# Side-chain swaps in a minibinder against a Flavobacteriaceae tetratricopeptide repeat protein

The starting design was a 68-residue minibinder that laid its second, third and fourth helices against a largely helical surface of its target, a tetratricopeptide repeat-containing protein from Flavobacteriaceae.

Target sequence: MNSRIAQLQEFLEEDSNDSFLKYALALEYVLVKENDLARDCFLKLINDDINYLASYYQLGKLYESLDEVEKAIEIYRKGIEIAKKTDNKKTQLELQEACNALLGIDEDGFL

Starting design: MLEELEKLPPEERAVAAFTYAVARVKGIDPEEVSIEDMLSLSEEEKEEAVESQMEILRRVERRLRRKR

Predicted complex (target, then binder):
């Protein structure tokens, strides 16, 4: 476990509601390939802060890397729904593009 | 920066983009980003950092798709 992970864990024990630090910790877990910890961290973040859109994208990418395609599609779709409700068109588009790539829908005119 | 990120494995790329984004918001070099820098961000700066990371990643993804 690297020192940045230990530092983030320590600060989160004092302020467990900091979504930004939770996000940073999850990314560190991805970096060191602690995939179970990363997944659990992203899921908890989403549960605690349902509108933290970056988490949906990153968790979807994590599921892709684990070859869990159906879970990736599911989390991308949840993120798309939230992006629509919060009027975040840029993130909505990025999530949709990631989802479409997994479904076999690409740029060549198949809509 | 985008060319360097394209060469990284996806897991390293997300962290690198996050580090670059925090560095931009703080006005420091990416190599100098510390946990204290992340803790010192205002709530608005935290939002800006994450939005910047996502934009960087969108741009990298578009570049990778063009190379296909």
């Amino acid at each position: 476990m690297n020192s940045r992970i230990a530092q983030l864990q320590e600060f989160l024990e004092e302020d467990s509601n900091d979504s930004f630090l939770k996000y940073a910790l999850a990314l560190e877990y991805v970096l060191v390939k602690e995939n179970d910890l990363a997944r659990d961290c992203f899921l908890k973040l989403i549960n605690d802060d349902i509108n933290y859109l970056a988490s949906y994208y990153q968790l979807g990418k994590l599921y892709e890397s684990l070859d869990e395609v159906e879970k990736a599609i599911e989390i991308y779709r949840k993120g798309i729904e939230i992006a629509k409700k919060t009027d975040n068109k840029k993130t909505q588009l990025e999530l949709q593009e990631a989802c479409n790539a997994l479904l076999g829908i690409d740029e060549d005119g198949f809509l | 920066m985008l060319e360097e990120l394209e060469k990284l494995p996806p897991e390293e790329r997300a962290v690198a983009a996050f580090t670059y984004a925090v560095a931009r918001v703080k006005g420091i070099d990416p190599e100098e980003v510390s946990i204290e820098d992340m803790l010192s961000l205002s709530e608005e700066e935290k939002e800006e950092a994450v939005e910047s990371q996502m934009e960087i990643l969108r741009r990298v993804e578009r570049r990778l798709r063009r190379k296909r």

Binder helix 2 covered the target's Leu27, Val30 and Leu31, and helix 3 rested on its Phe11 and Leu21. Helix 4 ran across target Phe20, Tyr23 and Tyr57, with salt bridges toward either end. All structures and binding outcomes described here were predicted by computation, and none was measured. Each trial was compared with the incumbent, the best design up to that point.

## Trial 1: E11V, V22E, R58W

Three swaps replaced binder Glu11, which touched target Val30 and paired with Lys33; Val22, which grazed target Phe20; and Arg58, which lay against target Glu94. Predicted affinity was essentially unchanged, and the starting design stayed. Val11 lost the salt bridge, while Trp58 hydrogen-bonded to target Glu97, so losses and gains may have cancelled.

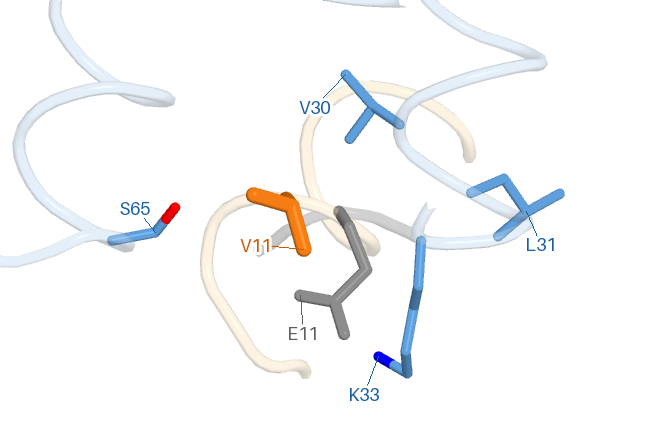
E11V, with the old side chain gray, the new one orange, and target Val30, Leu31, Lys33 and Ser65 blue. The close-ups each come from a single predicted structure, whose polar contacts are dashed; the description keeps to bonds found in a majority of the models.

## Trial 2: M54L

Binder Met54, which rested on target Ala54 and Tyr57, became leucine. Predicted affinity increased, and M54L was carried forward. Leu54 kept both partners, and its neighbours Glu55 and Arg58 gained contacts with target Lys90 and Glu97, respectively. The less flexible leucine plausibly fitted this hydrophobic site at a smaller entropic cost.

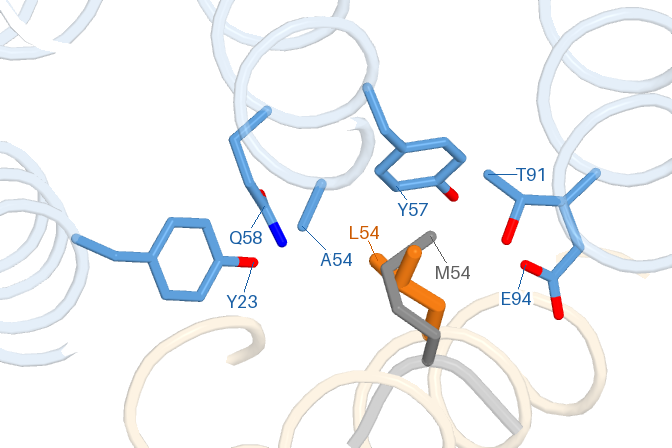
M54L among target Tyr23, Ala54 and Tyr57.

## Trial 3: E61A

E61A removed the binder glutamate that paired with target Lys61. The swap was expected to make little difference and was not kept. Ala61 had no lasting target contact, suggesting that the salt bridge contributed little.

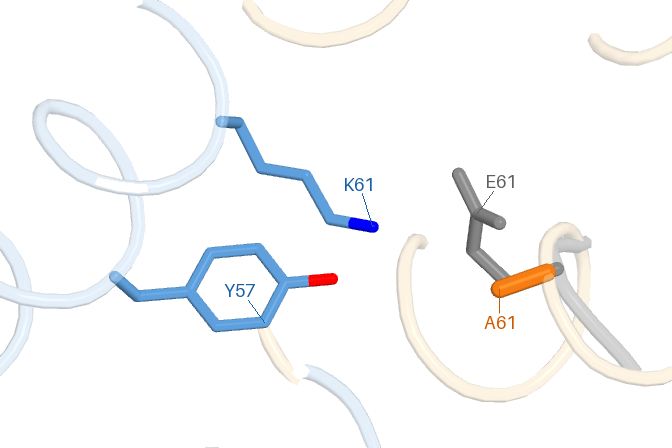
E61A beside target Tyr57 and Lys61.

## Trial 4: L39A

In helix 3, L39A shortened a side chain lying against target Phe11 and Leu21. It was expected to enhance affinity and entered the incumbent. Ala39 still reached both residues, while binder Ile35 gained target Arg4 and binder Ala49 gained target Phe20. Trimming the leucine may have let the helices settle more comfortably.

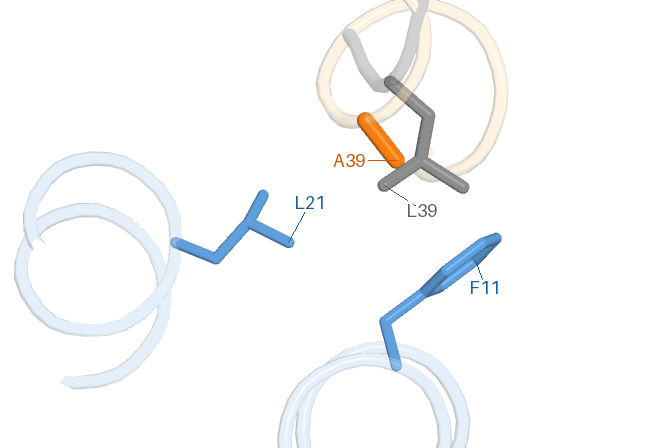
L39A beside target Phe11 and Leu21.

## Trial 5: A39M

The new Ala39, touching target Phe11 and Leu21, was lengthened to methionine. Predicted affinity decreased, so alanine stayed. Met39 touched the same pair, but binder Ala49 left target Phe20 as Met38 regained it. A long hydrophobic group perhaps undid the earlier settling.

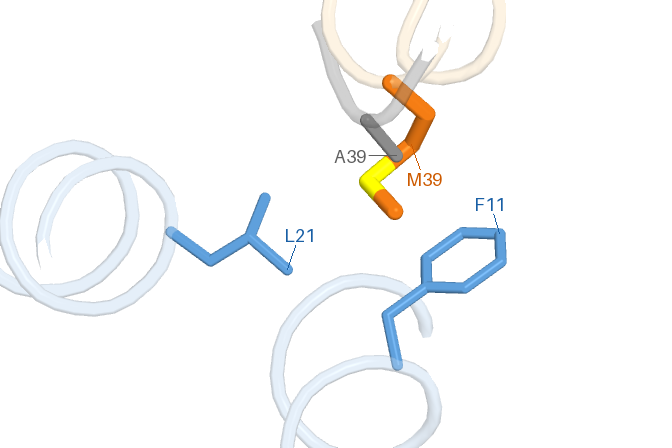
A39M beside target Phe11 and Leu21.

## Trial 6: L54Q

L54Q placed an amide where binder Leu54 met target Ala54 and Tyr57. The swap was expected to hurt and was dropped. Gln54 lost Tyr57, and binder Glu55 lost its salt bridge to target Lys90. A polar group probably suited this hydrophobic site poorly.

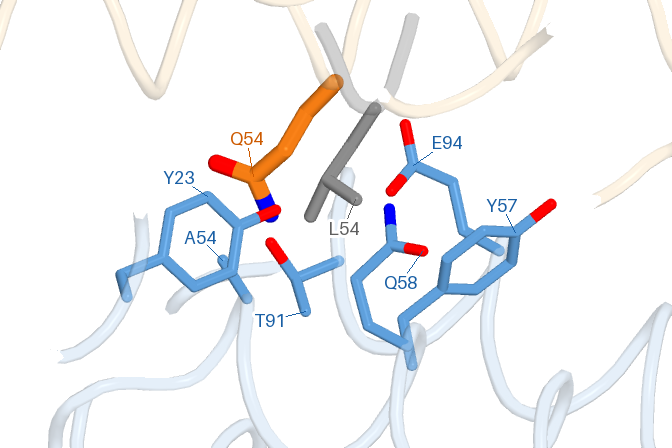
L54Q among target Tyr23, Ala54 and Tyr57.

## Trial 7: L54K

The same leucine, seated on target Ala54 and Tyr57, next became lysine. Predicted affinity decreased sharply, and the incumbent stood. Lys54 hydrogen-bonded to target Thr91 but abandoned both former partners. That bond apparently could not repay the lost packing and the cost of partly burying a charge.

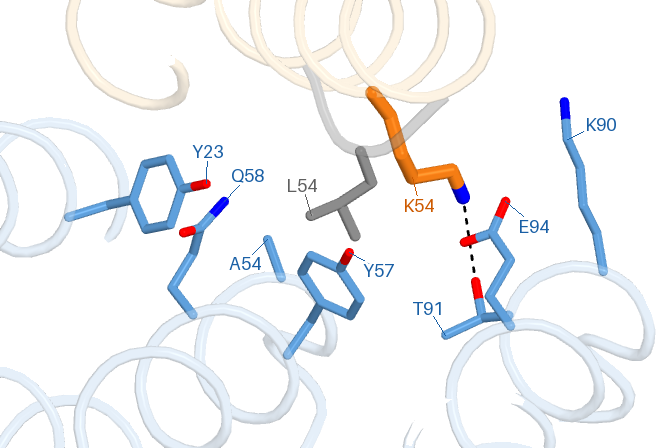
L54K among target Ala54, Tyr57 and Thr91.

## Trial 8: E11I, A14D, E51D

These swaps replaced binder Glu11, paired with target Lys33; Ala14, which skimmed target Leu27 and Gln58; and Glu51, which just reached target Lys90. Together they were expected to reduce affinity, and none was kept. Ile11 traded the salt bridge for target Val30 and Lys61, Asp14 met target Gln58, and Asp51 remained marginal. Binder Glu55 also lost its bridge to Lys90. Disrupted charge pairing may have mattered, but the trial isolated no single swap.

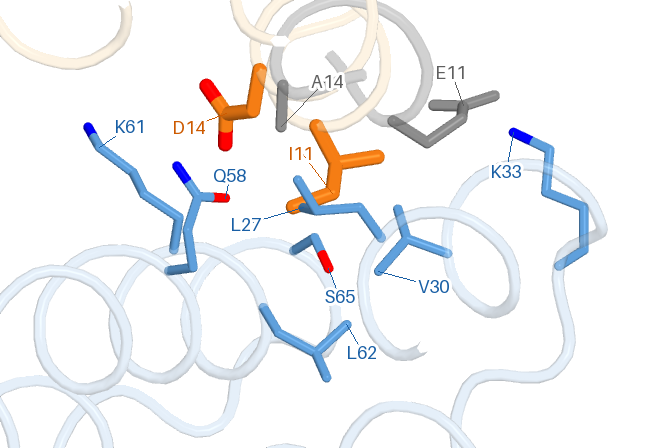
E11I and A14D near target Val30, Lys33, Gln58 and Lys61.

## Trial 9: M38L

Binder Met38, by then only brushing target Arg4, Phe20, Leu21 and Ala24, became leucine. Predicted affinity held about level, and methionine remained. Leu38 engaged Phe20 while binder Ala39 lost target Leu21, possibly an even exchange.

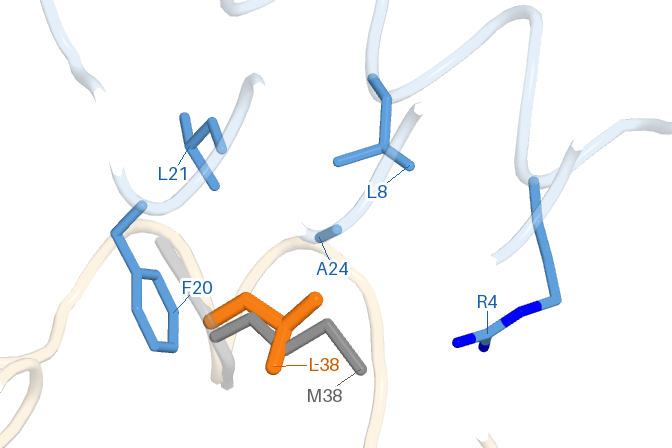
M38L near target Arg4, Phe20, Leu21 and Ala24.

## Trial 10: E11F

E11F put an aromatic ring in place of the binder glutamate paired with target Lys33. It was expected to reduce affinity and was discarded. The ring reached target Val30, Lys61, Leu62 and Ser65, but broader contact with this partly polar surface seemed a poor substitute for the charge pair.

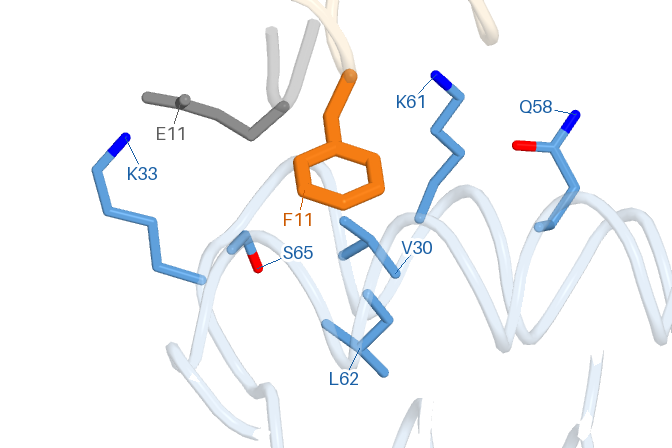
E11F among target Val30, Lys33, Lys61, Leu62 and Ser65.

## Trial 11: E11I

Binder Glu11, the partner of target Lys33, was again swapped for isoleucine, this time alone. Predicted affinity fell, so glutamate stayed. Ile11 touched only target Val30, and binder Glu12 lost target Leu31. The missing salt bridge was a plausible cause, although Trial 1 had lost it without net cost, in an earlier design and alongside other swaps.

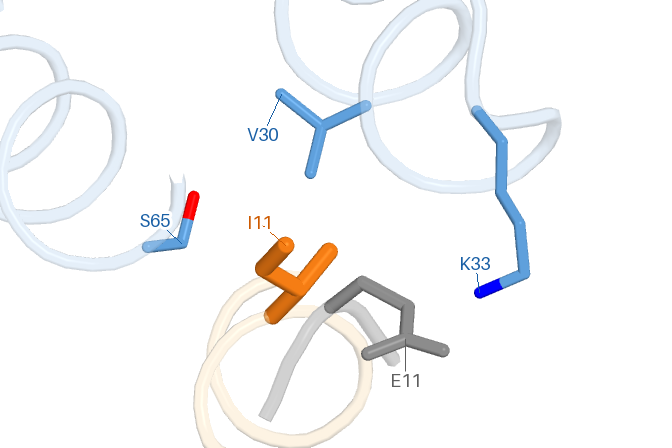
E11I near target Val30, Lys33 and Ser65.

## Trial 12: E43Q

E43Q neutralized a binder glutamate lying near the similarly charged target Asp18. No appreciable change in affinity was predicted, and the swap was set aside. Gln43 made no persistent contact, and binder Glu55 lost its bridge to target Lys90. Any relief from repulsion was presumably small or offset.

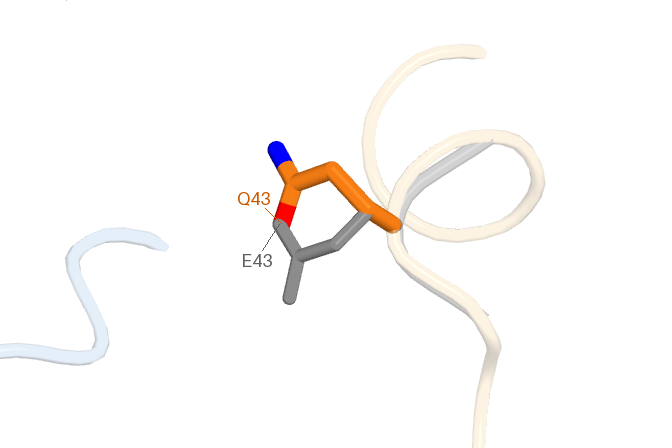
E43Q, with no target residue near enough to be drawn.

## Trial 13: Q53W

Binder Gln53, which lay against target Tyr23 and hydrogen-bonded to it, became tryptophan. This was expected to hurt greatly and was rejected. Trp53 touched target Tyr23, Ala54 and Tyr57, but the hydrogen bond vanished and binder Val50 lost Tyr23. The bulky ring probably crowded a site suited to a slimmer polar group.

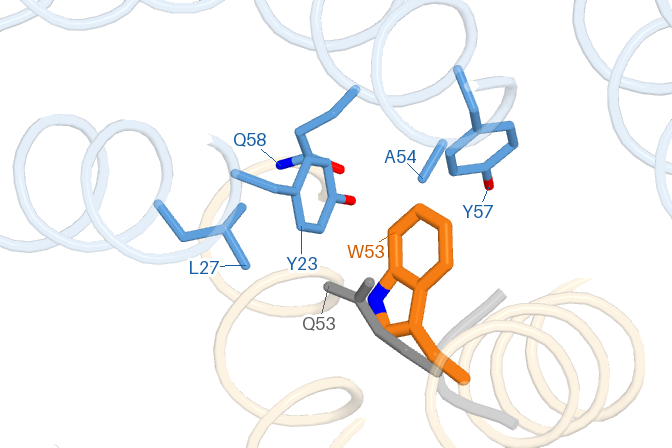
Q53W among target Tyr23, Ala54 and Tyr57.

## Trial 14: E11P, Q53H, L54F

This trial replaced binder Glu11, paired with target Lys33; Gln53, bonded to target Tyr23; and Leu54, seated on target Ala54 and Tyr57. Predicted affinity decreased steeply, leaving the incumbent in place. Pro11 lost the salt bridge, His53 preserved the hydrogen bond, and Phe54 extended to target Thr91 and Glu94. Binder Glu55 and Arg58 lost contacts with target Lys90 and Glu97. Crowding along helix 4 may have contributed, though the swaps' effects could not be separated.

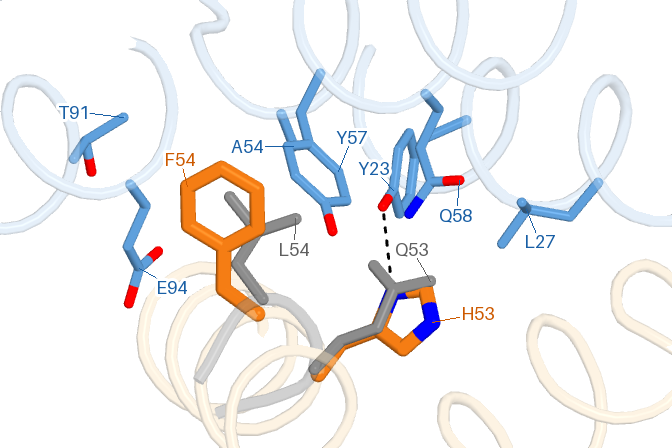
L54F and Q53H among target Tyr23, Ala54, Tyr57, Thr91 and Glu94.

## Trial 15: A14P, F18L, S52L

Before these swaps, binder Ala14 grazed target Leu27 and Gln58, binder Phe18 covered target Phe20, Tyr23, Ala24 and Leu27, and binder Ser52 had no regular partner. The combination was expected to help, and all three were carried forward. Pro14 rested on Leu27, Leu18 retained only Phe20, and Leu52 stayed out of contact. Binder Glu11, Val15 and Met38 gained target Val30, Glu28 and Phe20, respectively. Helix 2 may have found a better seat, but no single swap could be credited.

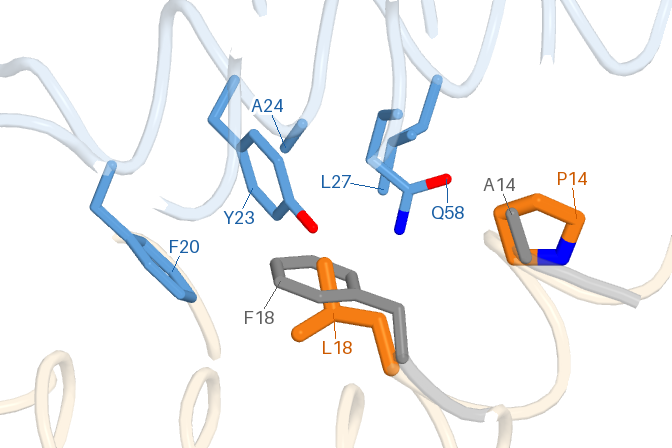
F18L and A14P near target Phe20, Tyr23, Ala24 and Leu27.

## Trial 16: E43K

E43K reversed the charge of binder Glu43, still close to target Asp18. Predicted affinity scarcely moved, and glutamate was retained. Lys43 formed no lasting salt bridge, which, with Trial 12, suggested that charge here mattered little.

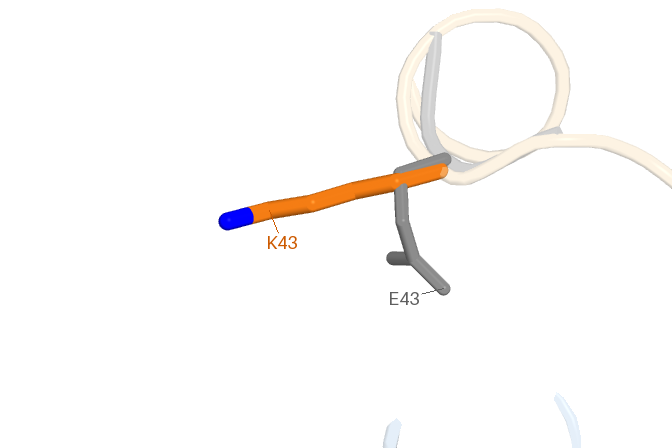
E43K, with no target residue within drawing distance.

## Trial 17: M38Y

Binder Met38, now against target Phe20, became tyrosine. The swap was expected to be roughly neutral and was not adopted. Tyr38 kept Phe20 and added target Ala24, but binder Ala39 lost target Leu21, apparently a trade like that of Trial 9.

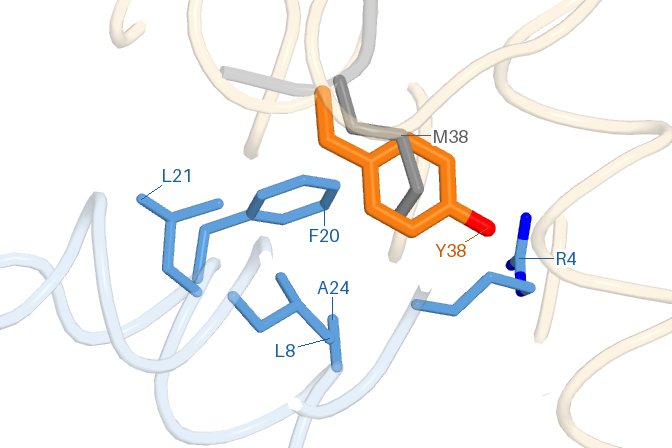
M38Y near target Phe20, Leu21 and Ala24.

## Trial 18: A39Q

A39Q introduced a longer, polar side chain where binder Ala39 met target Phe11 and Leu21. Predicted affinity remained much the same, and alanine stayed. Gln39 kept both contacts, and binder Leu18 gained target Ala24. Size alone therefore seemed not to govern this position, although the incumbent had changed since Trial 5. The contacts did not explain why glutamine was tolerated and methionine was not.

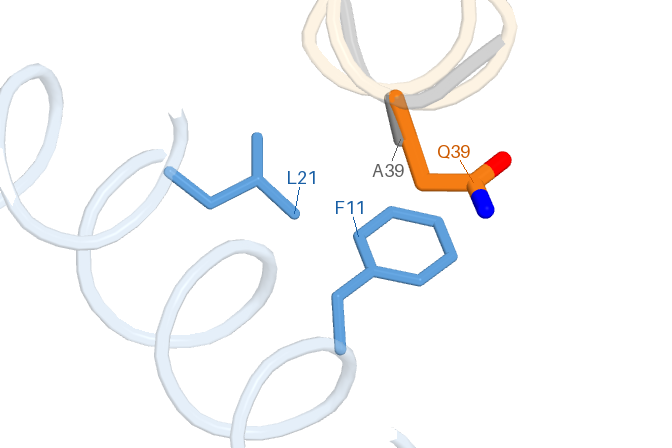
A39Q beside target Phe11 and Leu21.

## The final design and what the target favors

The best design emerged from Trial 15 and carried A14P, F18L, L39A, S52L and M54L. Its predicted affinity was far above that of the start, and its interface was modelled with confidence.

Final design: MLEELEKLPPEERPVAALTYAVARVKGIDPEEVSIEDMASLSEEEKEEAVELQLEILRRVERRLRRKR

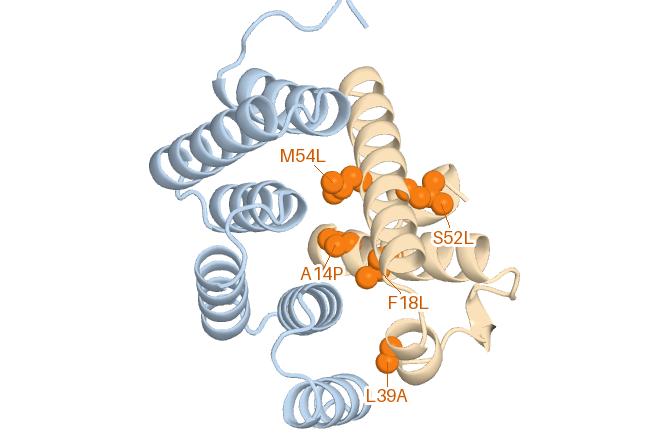
The final complex, with the target pale blue, the binder pale orange and side chains that differ from the start as orange spheres.

The predictions spoke most strongly at the centre of helix 4. They favored leucine at binder position 54, against target Ala54 and Tyr57, and glutamine at 53, hydrogen-bonded to target Tyr23. Elsewhere they favored glutamate at 11, opposite target Lys33; alanine at 39, facing target Phe11 and Leu21, with glutamine tolerated; and Pro14, Leu18 and Leu52 as a set. Binder Val15, Ile35, Leu41 and Val50 supplied further hydrophobic contact, and Lys46 paired with target Asp18, but these were never varied. Positions 38, 43 and 61 accepted the swaps tried. The predictions argued against a polar or charged side chain at 54, a bulky ring at 53, a large hydrophobic group at 11, and leucine or methionine at 39.